Scientist: The target is a bacterial acetyltransferase (GNAT) domain-containing protein: MLFRRNRVEYSDGVIDLIPIHIGVLNRELALGHEQIWKITIHDQKQEIGQISYRDGEGRNVYYFGHIGYHIDPLYRGKHYAYRACRLLAREIRLSGKSSVVITCDPDNEASRKTCIKLGCFFERIADVPEDIYSRFEISHTKCRYIWHVESTDER

The starting nanobody, numbered sequentially, is: QVQLVESGGGLVQAGGSLRLSCAASGRTFSDYLMGWFRQAQGKEREFVATIIPGDGTTYYTNSVKGRFTISRDDATNTVYLQMNSLKPEDTAIYYCAATLLLFLLKPGSKFAYDYWGQGTQVTVSS

Colleague: Every structure and outcome here is a prediction, and no affinity is measured.

Scientist: The first trial changes the binder with D31G in CDR1 and L100T, F111L and D114N in CDR3. What happens?

Colleague: D31 rests on target I20, L100 on target H21, F111 on target E28, R135 and F136, and D114 on target L25. The variant is expected to be a weaker binder. It has no reliable pose, perhaps because smaller side chains give up packing, though no single change can be blamed.

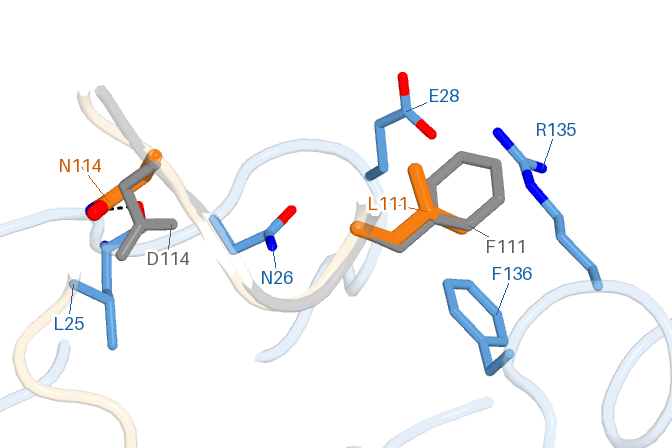
F111L and D114N near target L25, N26, R135 and F136, with old side chains gray, new ones orange and target residues blue. Throughout, dashed lines are the polar contacts of just the one model drawn; the text goes by what most predictions agree on, which may be fewer bonds.

Scientist: What about F103L, L104F and S109K, all in CDR3?

Colleague: F103 lies against target H70 and L104 against target F64, while S109 grazes target F136 and E137. A much weaker binder is expected. Its placement is uncertain; swapping large and small hydrophobic residues may spoil the loop's fit.

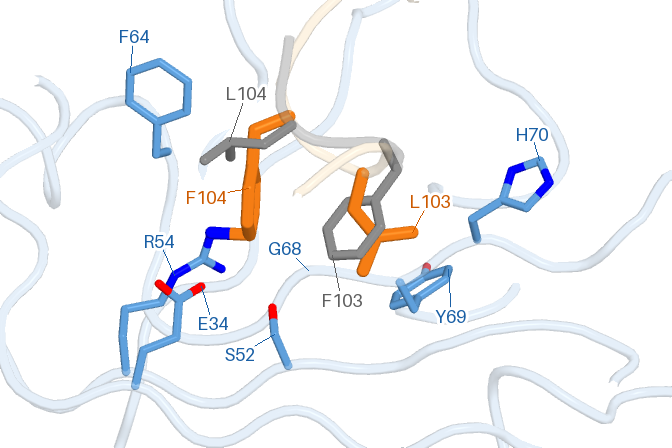
L104F and F103L near target F64 and H70.

Scientist: And R27W in CDR1 with F111G?

Colleague: R27 has no lasting target contact, whereas F111 covers target E28, R135 and F136. This is expected to be a far weaker binder, with no dependable pose. Glycine removes the ring and loosens the backbone, which seems the likelier cause.

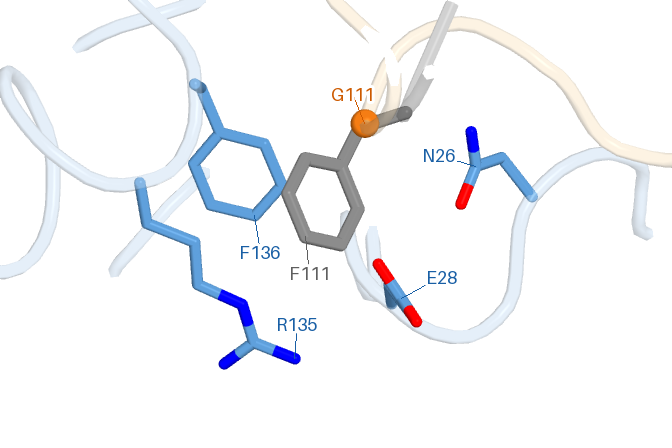
F111G near target E28, R135 and F136.

Scientist: How do F103Y and Y113S in CDR3 fare?

Colleague: F103 meets target H70, and Y113 only brushes target N26. The pair is expected to make a much weaker binder. No clear pose emerges, and the old contacts don't explain why.

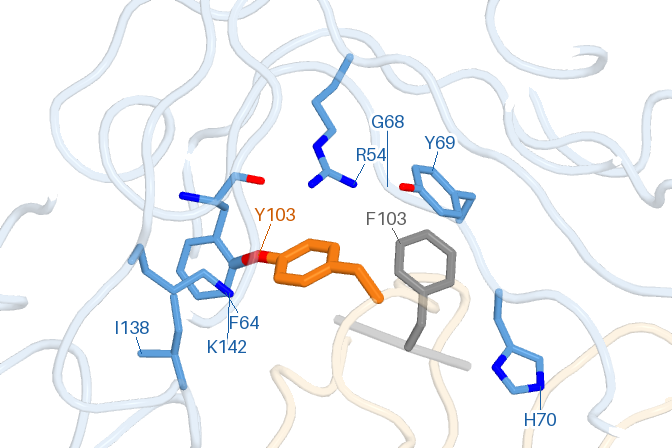
F103Y near target G68, Y69 and H70.

Scientist: Suppose we make D31Y and F111Y?

Colleague: D31 touches target I20, close to the like charge of target E47. F111 packs against target E28, R135 and F136, its backbone hydrogen-bonding to target N26. The result is expected to be a stronger binder and becomes the parent sequence. Y31 keeps target I20 and adds packing and a hydrogen bond with target K38. Y111 retains the old contacts and hydrogen-bonds to target R135. Relieved repulsion and the new bonds could both help.

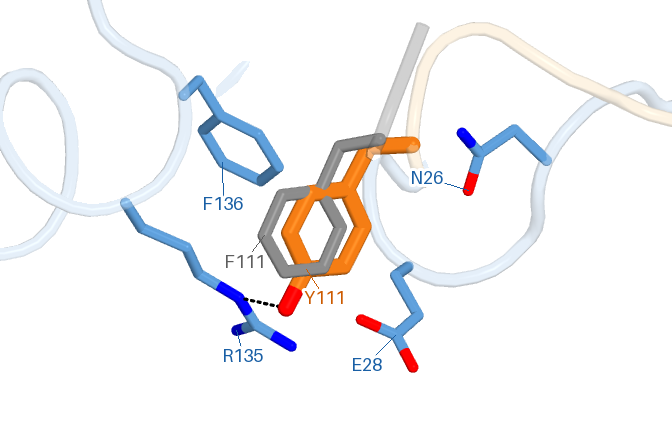
F111Y near target N26, E28, R135 and F136.

Scientist: What do Y111F and Y115F in CDR3 do?

Colleague: Y111 has that bond to target R135, and Y115 skims target H21 and L25. We expect a comparable binder, so the parent sequence stays. F111 loses the bond but keeps its packing, and F115 makes no consistent contact. The ring at 111 seems to matter more than its hydroxyl, suggesting that D31Y supplied the earlier gain.

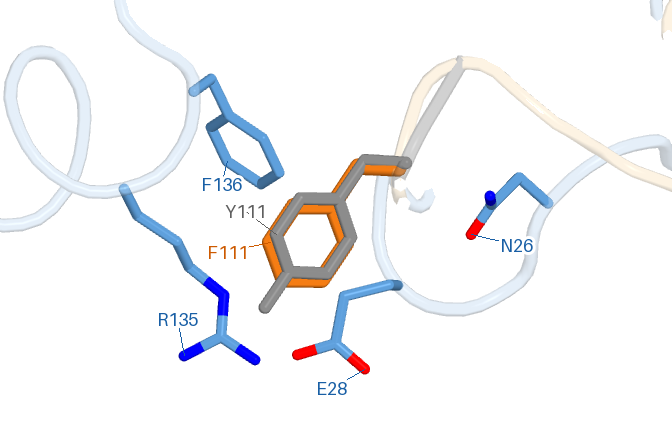
Y111F near target R135 and F136.

Scientist: Now L100P, L101F and L104F?

Colleague: L100 touches target H21 and forms a backbone hydrogen bond to target Q50. L101 rests on target E34 and I36, and L104 on target F64. A far weaker binder is expected, without a trustworthy pose. Proline restricts the backbone and lacks an amide hydrogen, and the added rings may crowd the site.

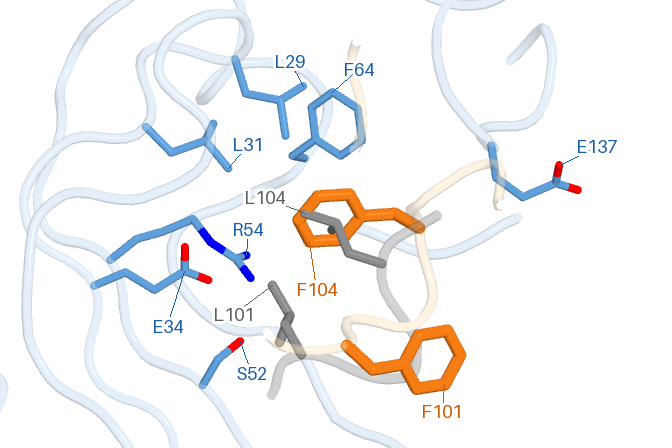
L104F and L101F near target E34 and F64.

Scientist: And L100V, F103G and Y115H?

Colleague: L100 contacts target H21 and Q50, F103 meets target H70, and Y115 lightly touches target H21 and L25. Together these changes are expected to give a much weaker binder. The pose is unresolved. Valine is shorter than leucine and may not reach as well, but its effect isn't isolated.

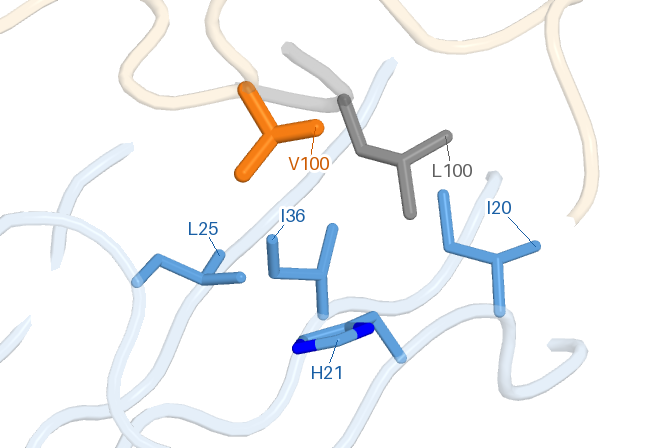
L100V near target H21, L25 and I36.

Scientist: What comes of Y31L, L105Q and Y111V?

Colleague: Y31 lies on target I20 and K38, L105 in CDR3 among target L29, F64 and F136, and Y111 against target E28, R135 and F136. This variant is expected to be a far weaker binder. It finds no convincing pose, plausibly because aromatic packing is lost and a polar amide enters a hydrophobic patch.

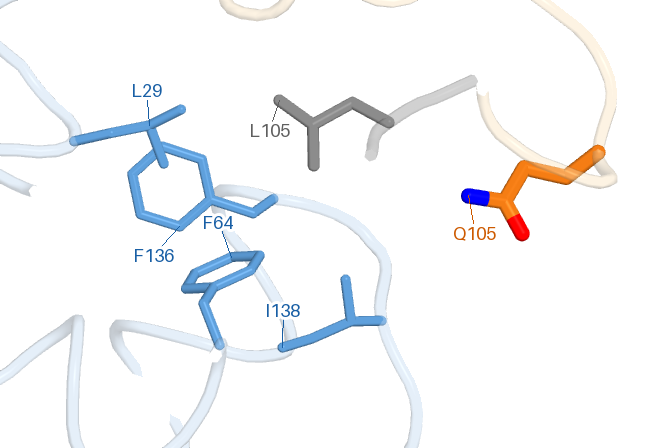
L105Q near target L29, F64 and F136, with the variant laid onto the earlier design's pose.

Scientist: How about Y31F, L100Q and D114S?

Colleague: Y31 hydrogen-bonds to target K38, and L100 packs against target H21. D114 touches target L25 and bonds to the backbone of target N26. The expectation is a much weaker binder, with no settled pose. Phenylalanine cannot make tyrosine's side-chain bond, and glutamine may replace leucine's nonpolar packing poorly.

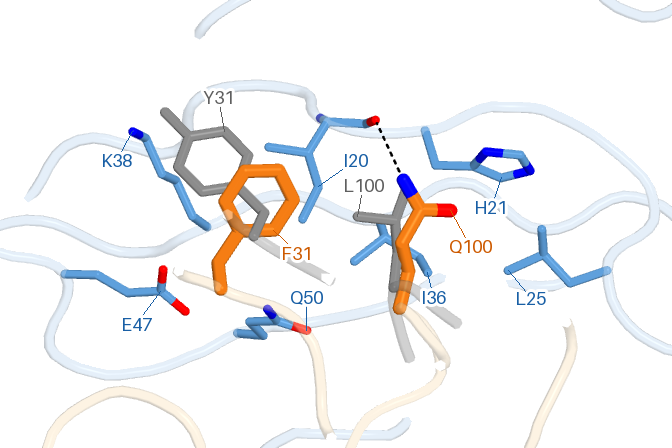
L100Q and Y31F near target I20, H21 and K38.

Scientist: What if L104F is paired with Y111F?

Colleague: L104 sits against target F64, and Y111 bonds to target R135. That is expected to be a far weaker binder, again lacking a reliable pose. Since Y111F was tolerated alongside Y115F, suspicion falls on L104F, present in other failed variants too. Its rigid ring probably fits worse than leucine.

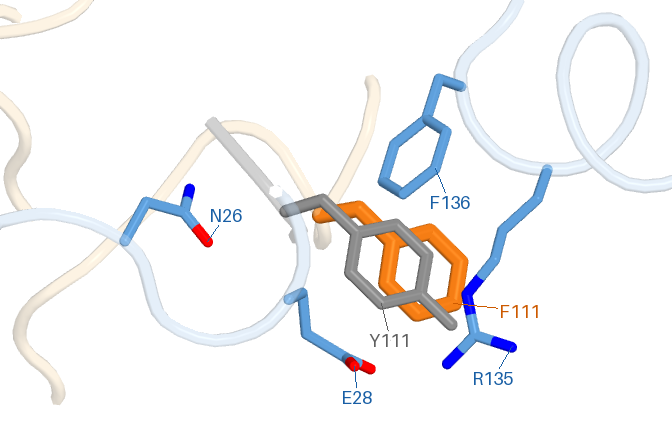
Y111F near target E28, R135 and F136.

Scientist: Next come T28D and Y31S in CDR1, D55S in CDR2 and G108S in CDR3. What is predicted?

Colleague: Of the old residues, only Y31 has steady contacts, with target I20 and K38. A stronger binder is expected, and it becomes the parent sequence. D28 takes up target I20, while S31 hydrogen-bonds to target E47 and, through its backbone, target Q50. S55 makes a backbone bond to target D72, S108 has no lasting contact, and L100 gains target I36. Neutral polar residues may suit these acidic neighbours, though credit can't be divided.

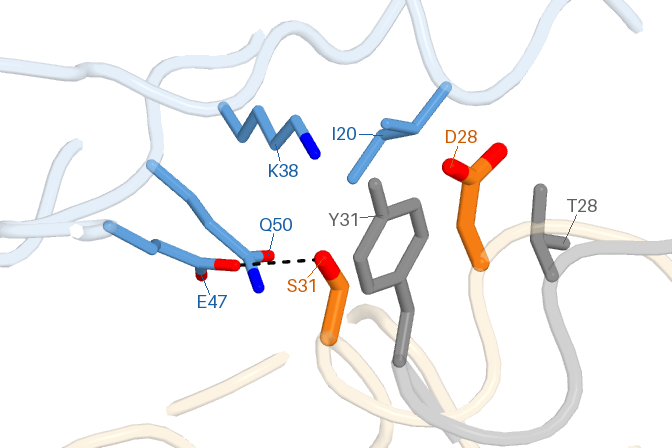
Y31S and T28D near target I20, K38, E47 and Q50.

Scientist: And L102D, F103G and D114Q in CDR3?

Colleague: L102 hardly reaches target Q50, and F103 rests on target H70. D114 touches target L25 and N26, bonding to the latter's backbone. This is expected to be a stronger binder, our new parent sequence. The pose shifts: D102 meets target L25 and makes a backbone bond to target S52, despite the nearby negative charge of target E34. G103 only grazes the target, and Q114 keeps its packing without the bond. Binder I52 now reaches target H70, while D28 leaves target I20. Glycine may let the loop reseat, but F103G also appeared in a failed trial, so context seems to matter.

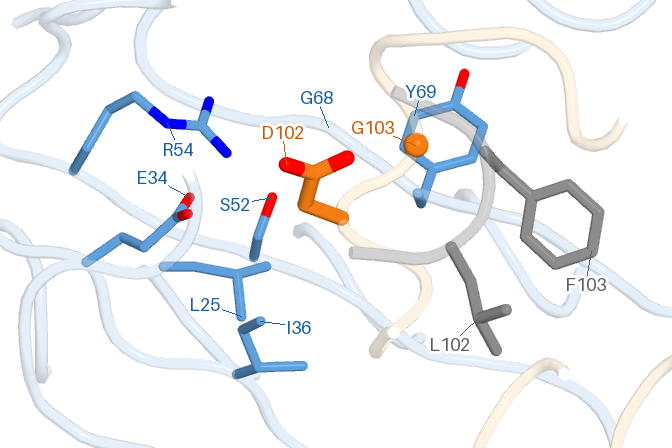
L102D and F103G near target L25, E34 and S52, with the old binder laid onto the new pose.

Scientist: What follows from S31Y and L104Y?

Colleague: S31 bonds to target E47 and Q50, and L104 packs against target R54 and F64. The variant is expected to be a much weaker binder. Y31 gains target I20 but loses the bond to target E47. Y104 adds target L31, S52 and G68, and hydrogen-bonds to target S52 and R54. Those richer contacts don't explain the decline, though it fits the poor showing of aromatic residues at 104.

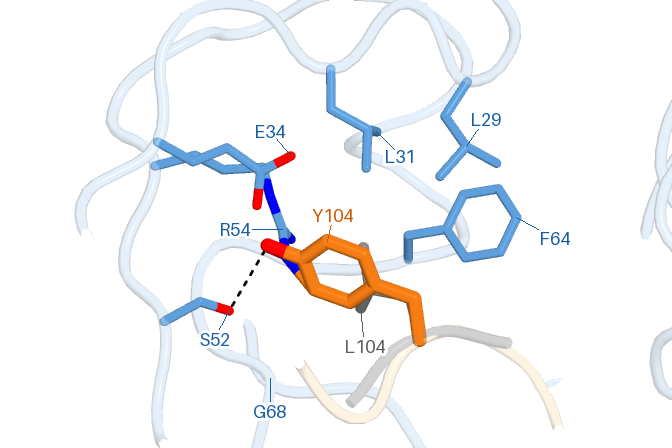
L104Y near target L31, S52, R54 and F64.

Scientist: And S31N with I52L in CDR2?

Colleague: S31 has those bonds to target E47 and Q50, and I52 touches target H70. We expect a stronger binder, which takes over as the parent sequence. N31 trades target E47 for packing against target I20, keeping the backbone bond to target Q50. L52 spans target H70 and D72, while binder P53 and T57 gain target E47 and P73, respectively. A closer CDR2 fit may contribute.

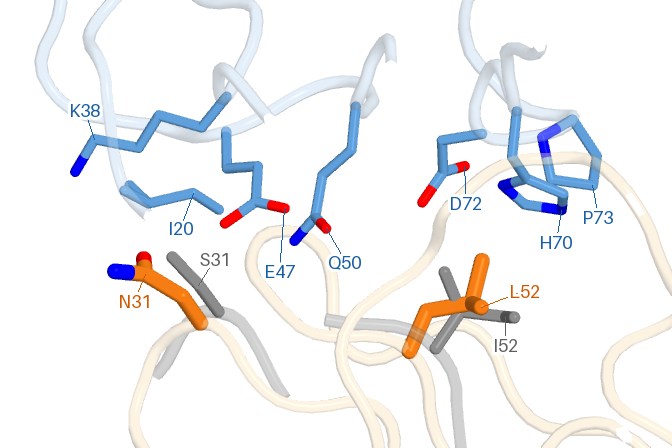
S31N and I52L near target I20, Q50, H70 and D72.

Scientist: What about L52K, L100R and D102M?

Colleague: L52 rests on target H70 and D72, and L100 on target H21, L25 and I36. D102 touches target L25 and bonds to target S52 through its backbone. A far weaker binder is expected. The pose moves, and K52 loses steady contact. R100 forms a salt bridge with target E47 but approaches the positive charge of target K38, and M102 bonds through its backbone to target Q50 instead. Binder S55 loses its bond to target D72. The salt bridge apparently cannot repay the lost packing and bonds.

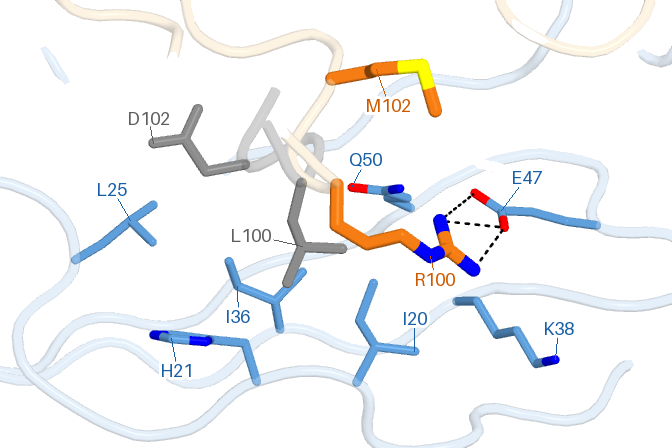
L100R and D102M near target L25, I36, K38 and E47.

Scientist: Which design is best overall?

Colleague: The parent sequence reached with S31N and I52L. It has a confidently predicted interface and is expected to be a far stronger binder than the start. It carries T28D, D31N, I52L, D55S, L102D, F103G, G108S, F111Y and D114Q: QVQLVESGGGLVQAGGSLRLSCAASGRDFSNYLMGWFRQAQGKEREFVATILPGSGTTYYTNSVKGRFTISRDDATNTVYLQMNSLKPEDTAIYYCAATLLDGLLKPSSKYAYQYWGQGTQVTVSS

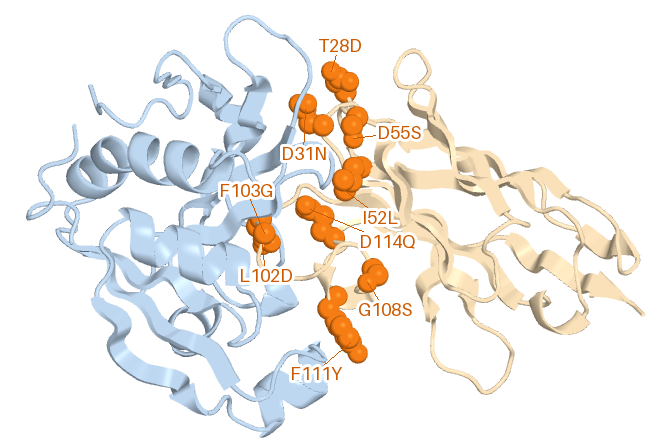
The final complex, with the target pale blue, the binder pale orange and side chains that differ from the start as orange spheres.

Scientist: So what does this target want from a binder?

Colleague: The predictions favor CDR3 leucines at 100 against target H21, L25 and I36, at 104 against target R54 and F64, and at 105 against target L29. They favor an aromatic ring at 111, beside target R135 and F136. Backbone hydrogen bonds run from binder 31 and 101 to target Q50, from 102 to target S52, and from 111 to target N26, with D102 and G103 favored in combination with Q114. A neutral polar residue suits 31 in the final pose. In CDR2, leucine at 52 covers target H70, and small hydroxyl residues at 55 and 57 bond to target D72.

They disfavor aromatics at 104, and variants that replace L100, put a polar residue at 105 or remove the ring at 111. These changes all came with others, so each preference is an inference, and extra contacts alone do not guarantee stronger predicted binding.